# Substitutions in a minibinder against the rice TFIID subunit 1 bromodomain

The target was the bromodomain of transcription initiation factor TFIID subunit 1 from Oryza sativa subsp. japonica.

Target sequence: KRHRGGEVELSNILEKIVDHLRTMSCSFLFRKPVTKKEAPDYFDIIERPMDLGTIRDKVRKMEYKNREDFRHDVAQIALNAHTYNLNRHPHIPPLADELLELCDYLLEES

Starting binder, the first reference: QQEEEAEEDLELGLTPLPKAFYDLFEERLAQAEEENGFADEEERYKAAGEIYLSQIIDFMRENGFDPEDDDIFDHYLARFRRVMLAQ

The two are predicted to dock like this:
Amino acid sequence: KRHRGGEVELSNILEKIVDHLRTMSCSFLFRKPVTKKEAPDYFDIIERPMDLGTIRDKVRKMEYKNREDFRHDVAQIALNAHTYNLNRHPHIPPLADELLELCDYLLEES
Amino acid sequence: QQEEEAEEDLELGLTPLPKAFYDLFEERLAQAEEENGFADEEERYKAAGEIYLSQIIDFMRENGFDPEDDDIFDHYLARFRRVMLAQ
Repeated sequence: KRHRGGEVELSNILEKIVDHLRTMSCSFLFRKPVTKKEAPDYFDIIERPMDLGTIRDKVRKMEYKNREDFRHDVAQIALNAHTYNLNRHPHIPPLADELLELCDYLLEES
Repeated sequence: QQEEEAEEDLELGLTPLPKAFYDLFEERLAQAEEENGFADEEERYKAAGEIYLSQIIDFMRENGFDPEDDDIFDHYLARFRRVMLAQ
């Protein structure tokens, strides 16, 4: 199915951004979905899992209609990190916050 | 744990990360801390991530894997969570 030119242009912009985010060391914990093997209780605590791999797939499928929907998913990563790790690994949420700050920077410059 | 990871790697046709890989990682991280210090745990995690990423790239090249193969790269990188969170 063909997509309109504006949707393709947005997806190209978003793909460059998510690829940039994936290169930053602050992103390394958030590149792939958390699995039940890694954290058996994760899905009991986290209602809406999200990760940069999933976001990249959504970009390639042109599922984001605007920058705000993309940002919402990146912000979900940070929310999940705060929800799950505050009482477990308190230094992890700041890494996700840094990821979101970089996302905002890159979106503003796009 | 590591034995389960090695079995997964072999099933996928990949080379298991050897103990020497992890020993080198720990040595490099300790050396970076001695040389530069870390202001907090976030800086330590970022430094550890950069060291681990560099080691994965080298390991993939040495074992005939293309570091730009995202699936293989992400497979090895995912173990970083275990290494850093097992404490």

All structures and binding effects reported here were predicted by computation, and none was measured in a laboratory.

## 1. Glu8Thr and Asp74Tyr

Binder Glu8, in helix 1, formed a salt bridge with target Lys37, while Asp74, in helix 4, paired with target Arg22 and Arg31 and touched Lys32. The bottom line on Glu8Thr with Asp74Tyr was much poorer predicted binding. No reliable pose emerged, possibly because both substitutions removed negative charges facing basic residues.

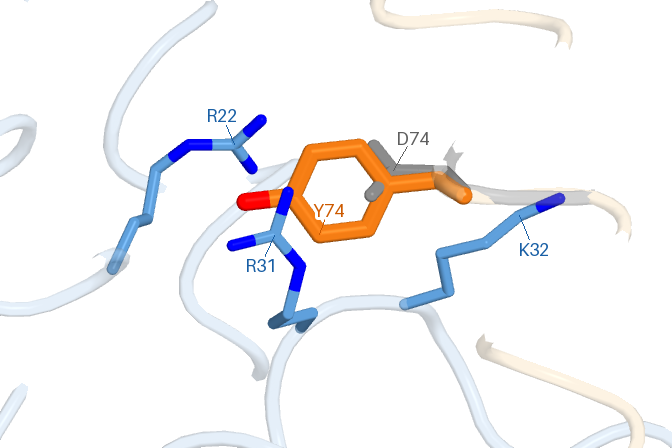
Asp74Tyr overlaid on the reference pose near target Arg22, Arg31 and Lys32, with the old side chain gray, the new orange and target residues blue. Here and below, any dashes link polar atoms that lie close in one sampled model; the text goes by what most predictions agree on, which may be fewer bonds.

## 2. Arg81Glu

Binder Arg81, in helix 4, hydrogen-bonded to the target backbone at Leu29, Lys32 and Pro33, lay against Leu29 and Val34, and paired with Glu38. Arg81Glu was annotated as reducing predicted affinity. The candidate could not be placed confidently. Glutamate cannot donate those hydrogen bonds and would probably repel target Glu38.

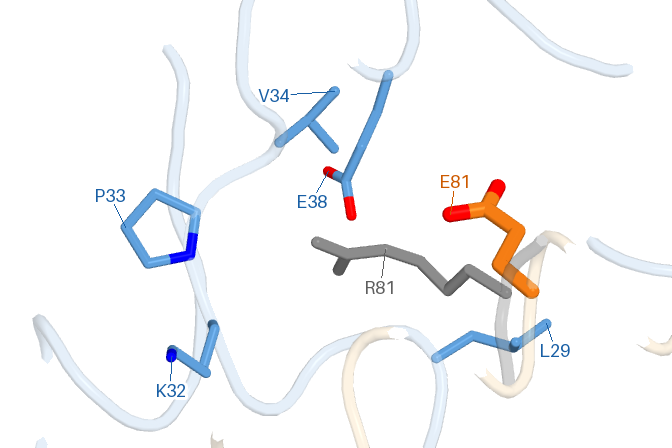
Arg81Glu overlaid on the reference pose near target Leu29, Lys32, Pro33, Val34 and Glu38.

## 3. Glu8Tyr

Glu8Tyr replaced a helix 1 partner of target Lys37. When it was tried, modelled binding dropped. The binder's placement became uncertain, so lost charge pairing remained only a possible explanation.

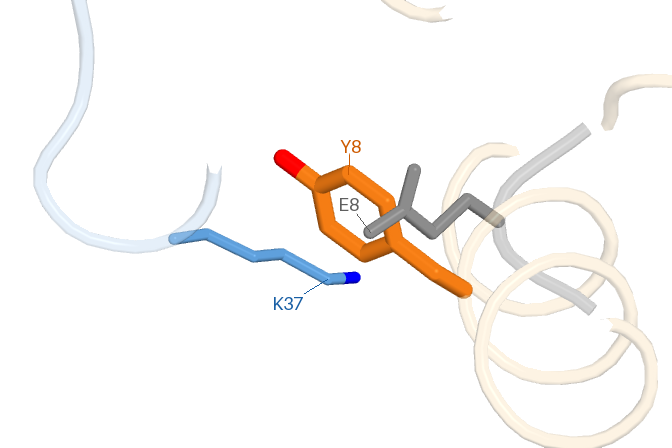
Glu8Tyr beside target Lys37.

## 4. Glu42Val

Binder Glu42, in helix 3, rested against target Pro94 and Leu95. Taken on its own, Glu42Val appeared to favor predicted binding strongly, and this candidate became the reference. Valine kept both contacts and added target His91, while binder Lys46 gained a backbone hydrogen bond with target Ser25. A compact nonpolar side chain probably suited this largely hydrophobic patch better than a carboxylate, even though binder Glu43 now sat near the like-charged target Glu98.

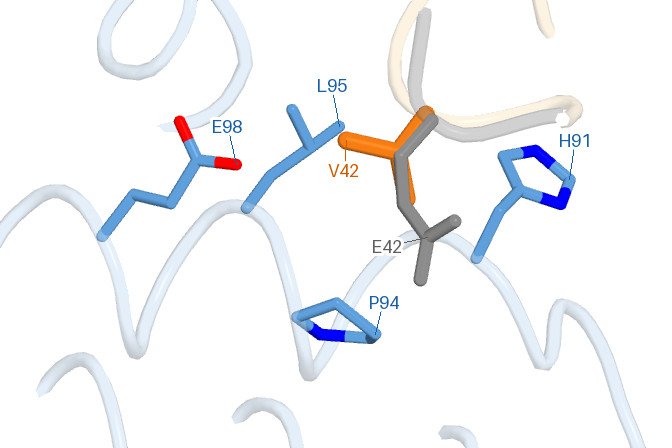
Glu42Val with target His91, Pro94, Leu95 and Glu98.

## 5. Tyr45Met and Gly49Ala

In binder helix 3, Tyr45 contacted target Leu29, His91 and Leu95, and Gly49 grazed target Ser25 and Phe28. As far as predicted binding went, Tyr45Met with Gly49Ala was detrimental. Methionine lost target Leu29, alanine met target Phe28, and binder Lys46 lost its backbone hydrogen bond. Either substitution may have shifted how the helix sat.

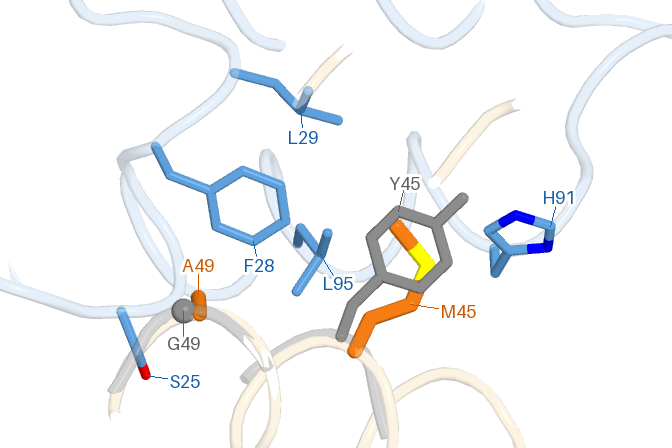
Tyr45Met and Gly49Ala with target Ser25, Phe28, Leu29, His91 and Leu95.

## 6. Phe73Tyr

Binder Phe73, in helix 4, only brushed target Arg31. Set against the reference, the Phe73Tyr candidate was far inferior in computed binding. Tyrosine made no consistent target contact. Binder Asp74 lost its salt bridge to target Arg31, and binder Lys46 and Arg81 also lost contacts, suggesting that the added hydroxyl disturbed the interface indirectly.

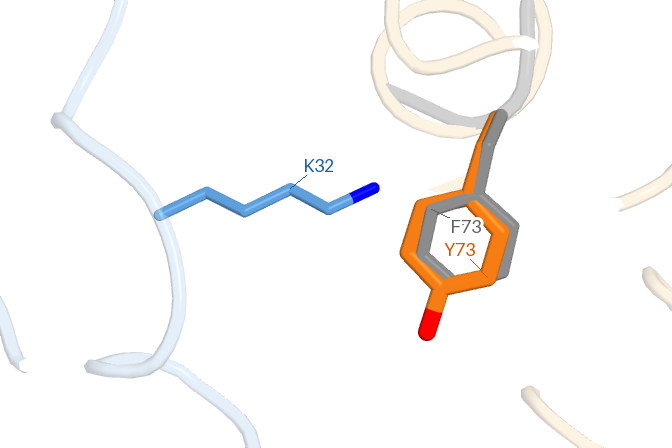
Phe73Tyr near target Lys32, with the reference binder overlaid on the candidate's pose.

## 7. Glu4Gln and Asp74His

Binder Glu4, in helix 1, paired with target Lys37, and binder Asp74 with target Arg22 and Arg31. The net result of Glu4Gln with Asp74His was much poorer predicted binding. No dependable pose was found. Lost charge pairing was again plausible, although the two effects could not be separated.

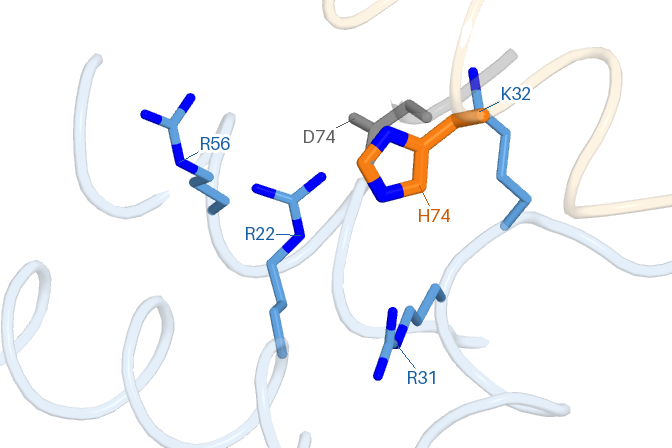
Asp74His with target Arg22, Arg31, Lys32 and Arg56.

## 8. Asp74Trp

Asp74Trp changed only the binder aspartate that bridged target Arg22 and Arg31. The prediction classed it as strongly affinity-reducing. As with the other replacements here, the pose was unresolved. The arginines probably favored a small acidic partner, though added bulk may have mattered alongside lost charge.

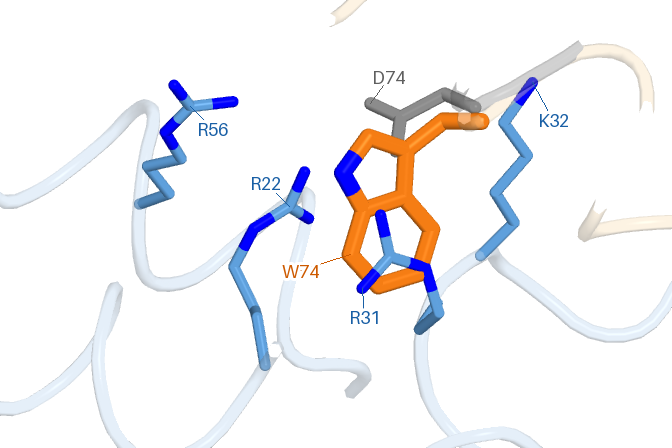
Asp74Trp overlaid on the reference pose near target Arg22, Arg31, Lys32 and Arg56.

## 9. Ala78Trp

Binder Ala78, in helix 4, sat against target Lys32. When Ala78Trp was tried, modelled binding fell sharply. Tryptophan contacted target Glu38 instead, and binder Arg81 lost its hold on target Pro33 and Val34. The large ring probably crowded that arginine, one helical turn away.

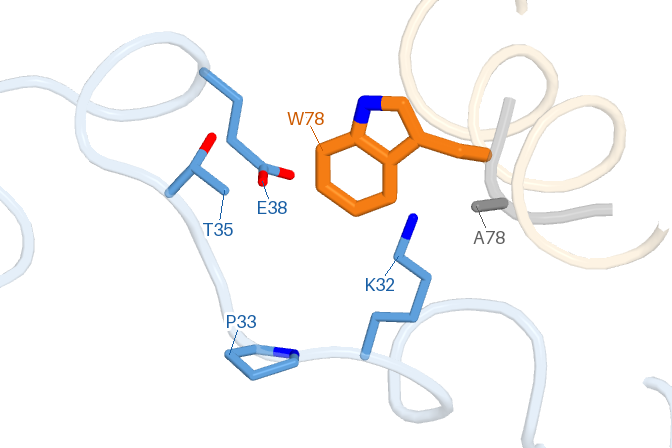
Ala78Trp with target Lys32, Pro33, Thr35 and Glu38.

## 10. Leu53Ala

Binder Leu53, in helix 3, leaned on target Phe28. By itself, Leu53Ala appeared to favor binding in the model, and it was carried into the reference. Alanine still touched the same ring, so the contacts did not explain the gain, although a smaller side chain may have fitted more easily.

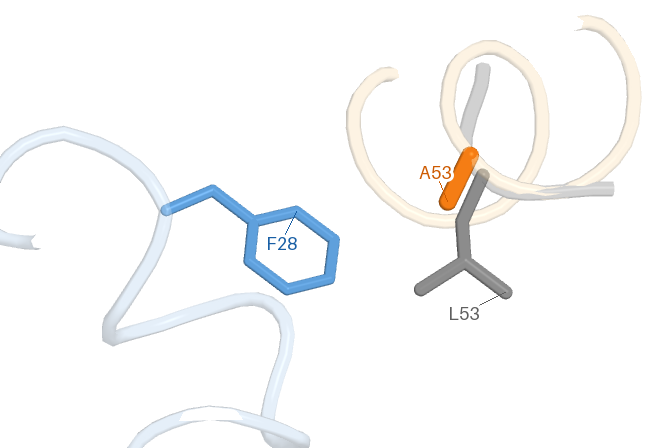
Leu53Ala beside target Phe28.

## 11. Glu41Arg and Arg81Trp

Binder Glu41, in helix 3, lightly touched target His91, while binder Arg81 held the target loop from Leu29 to Glu38. For predicted binding, Glu41Arg with Arg81Trp was highly detrimental. Arg41 settled against target His91, and Trp81 against target Leu29 and Ile92, the latter no longer touching binder Leu85. Losing the hydrogen bonds and salt bridge of Arg81 probably contributed, although neither substitution was isolated.

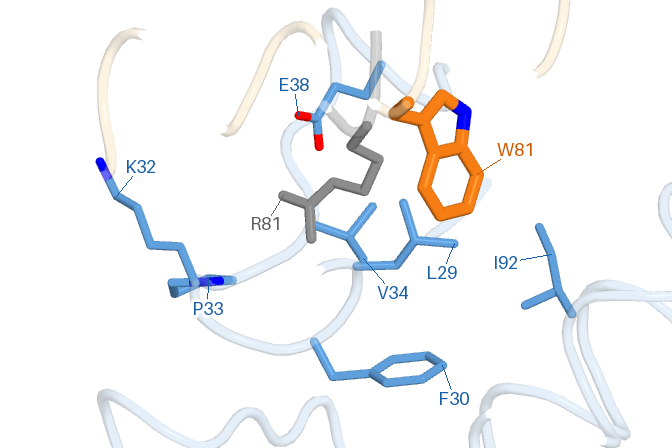
Arg81Trp with target Leu29, Lys32, Pro33, Val34, Glu38 and Ile92.

## 12. Lys46Asn and Arg81Val

Binder Lys46, in helix 3, made a backbone hydrogen bond with target Ser25, touched Cys26 and Leu95, and paired with Glu98. Lys46Asn was combined with Arg81Val at the binder's loop-gripping position. Compared with the reference, the candidate's computed binding was inferior. Asparagine hydrogen-bonded to target Ser25, Cys26 and Glu98, while valine retained only target Leu29. The new bonds apparently did not offset the lost interactions.

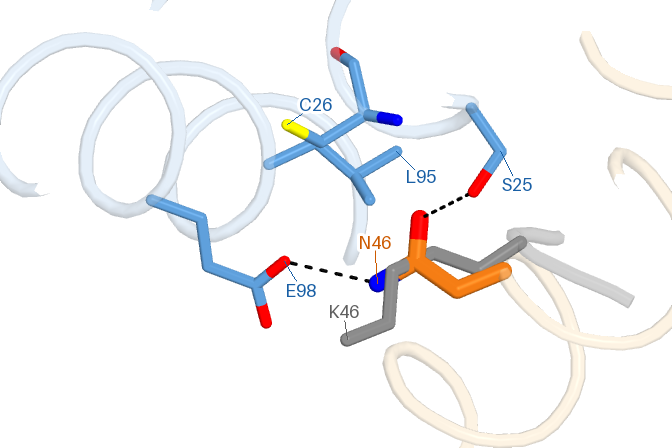
Lys46Asn with target Ser25, Cys26, Leu95 and Glu98.

## 13. Leu24Ala and Tyr45Ile

Binder Leu24, in helix 2, had no persistent target contact, while Tyr45 lay against target His91 and Leu95. The overall result of Leu24Ala with Tyr45Ile was improved predicted binding, and both entered the reference. Ala24 stayed out of the interface, Ile45 touched only target Leu95, and binder Lys46 gained packing against target Ser25. Branched isoleucine may have fitted better than tyrosine or methionine, but an indirect effect of Ala24 could not be excluded.

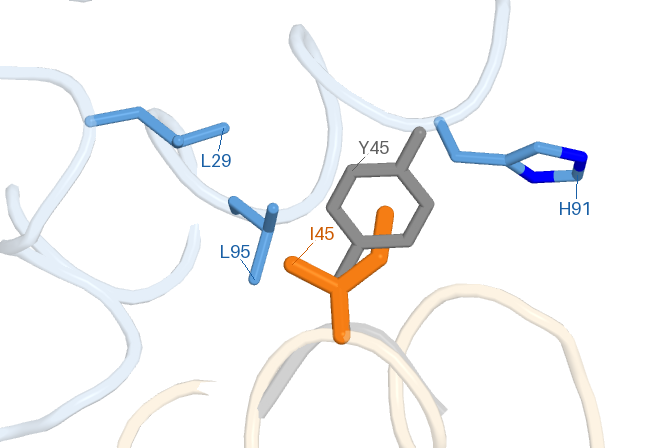
Tyr45Ile with target Leu29, His91 and Leu95.

## 14. Glu27Ala

Binder Glu27, in helix 2, made no lasting contact with the target. Glu27Ala was annotated as roughly neutral for predicted affinity and was not retained. Alanine made no such contact either, consistent with a position outside the interface.

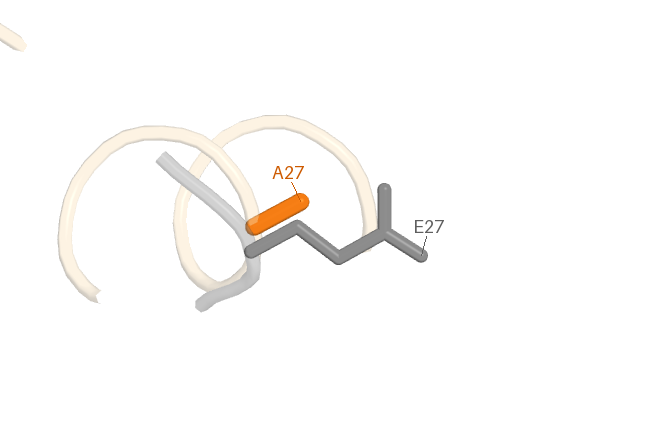
Glu27Ala, with no target residue near enough to draw.

## 15. Arg81Leu

Arg81Leu replaced the binder arginine that engaged the target's loop backbone and Glu38. When it was tested, modelled binding declined. Leucine kept only target Leu29, and binder Phe80 lost target Phe28. Nonpolar packing seemed unable to replace the arginine's polar network.

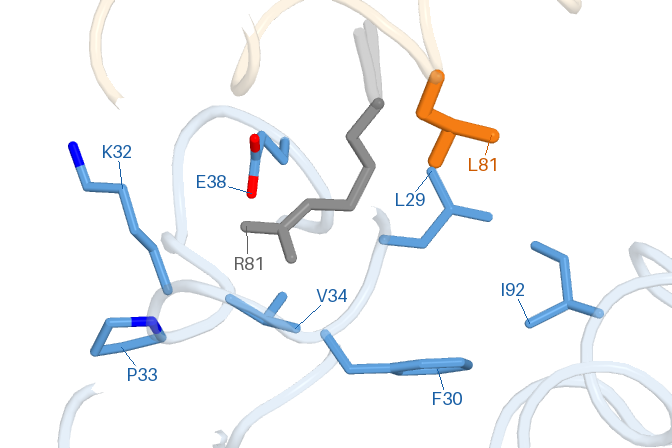
Arg81Leu with target Leu29, Lys32, Pro33, Val34, Glu38 and Ile92.

## 16. Glu43Asn and Glu50Phe

In binder helix 3, Glu43 lay near the like-charged target Glu98, and Glu50 skimmed target Ser25 and Phe28. Taken together, Glu43Asn and Glu50Phe appeared to disfavor predicted binding strongly. Asparagine removed the like-charge pairing but found no stable partner, and phenylalanine made only glancing contact. Binder Lys46 lost target Cys26, and binder Asp70 lost its salt bridge to target Arg22, suggesting a wider shift that outweighed any relief from repulsion.

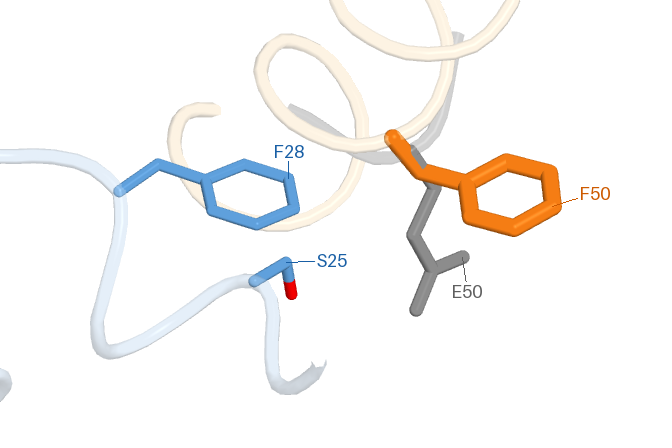
Glu50Phe with target Ser25 and Phe28.

## Final design and interface preferences

The best candidate carried Leu24Ala, Glu42Val, Tyr45Ile and Leu53Ala, and was predicted to bind far better than the starting design, with a confidently modelled interface.

Final sequence: QQEEEAEEDLELGLTPLPKAFYDAFEERLAQAEEENGFADEVERIKAAGEIYASQIIDFMRENGFDPEDDDIFDHYLARFRRVMLAQ

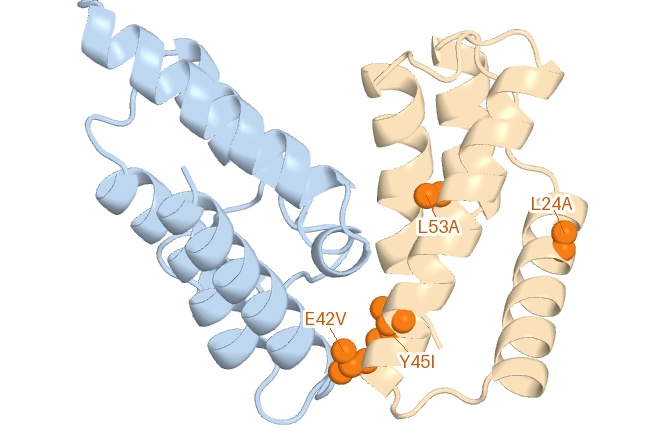
The final complex, with the target pale blue, the binder pale orange and side chains that differ from the start as orange spheres.

The predictions favored an interface carried by binder helices 3 and 4. On helix 3, they preferred compact nonpolar side chains: Val42 against target His91, Pro94 and Leu95, Ala53 against target Phe28 and, less certainly, Ile45 against target Leu95. Binder Lys46 supplied a positive partner for target Glu98.

On helix 4, they favored a small acid at position 74 for target Arg22 and Arg31, and arginine at 81 for the target's loop backbone and Glu38. Binder Asp70 added salt bridges, and Leu77, Phe80 and Leu85 added packing, although these were never varied.

The predictions disfavored replacing binder Asp74 or Arg81, placing a bulky ring at 78, and introducing tyrosine at 8 or 73. The combinations of Met45 with Ala49 and Asn43 with Phe50 were also expected to weaken binding.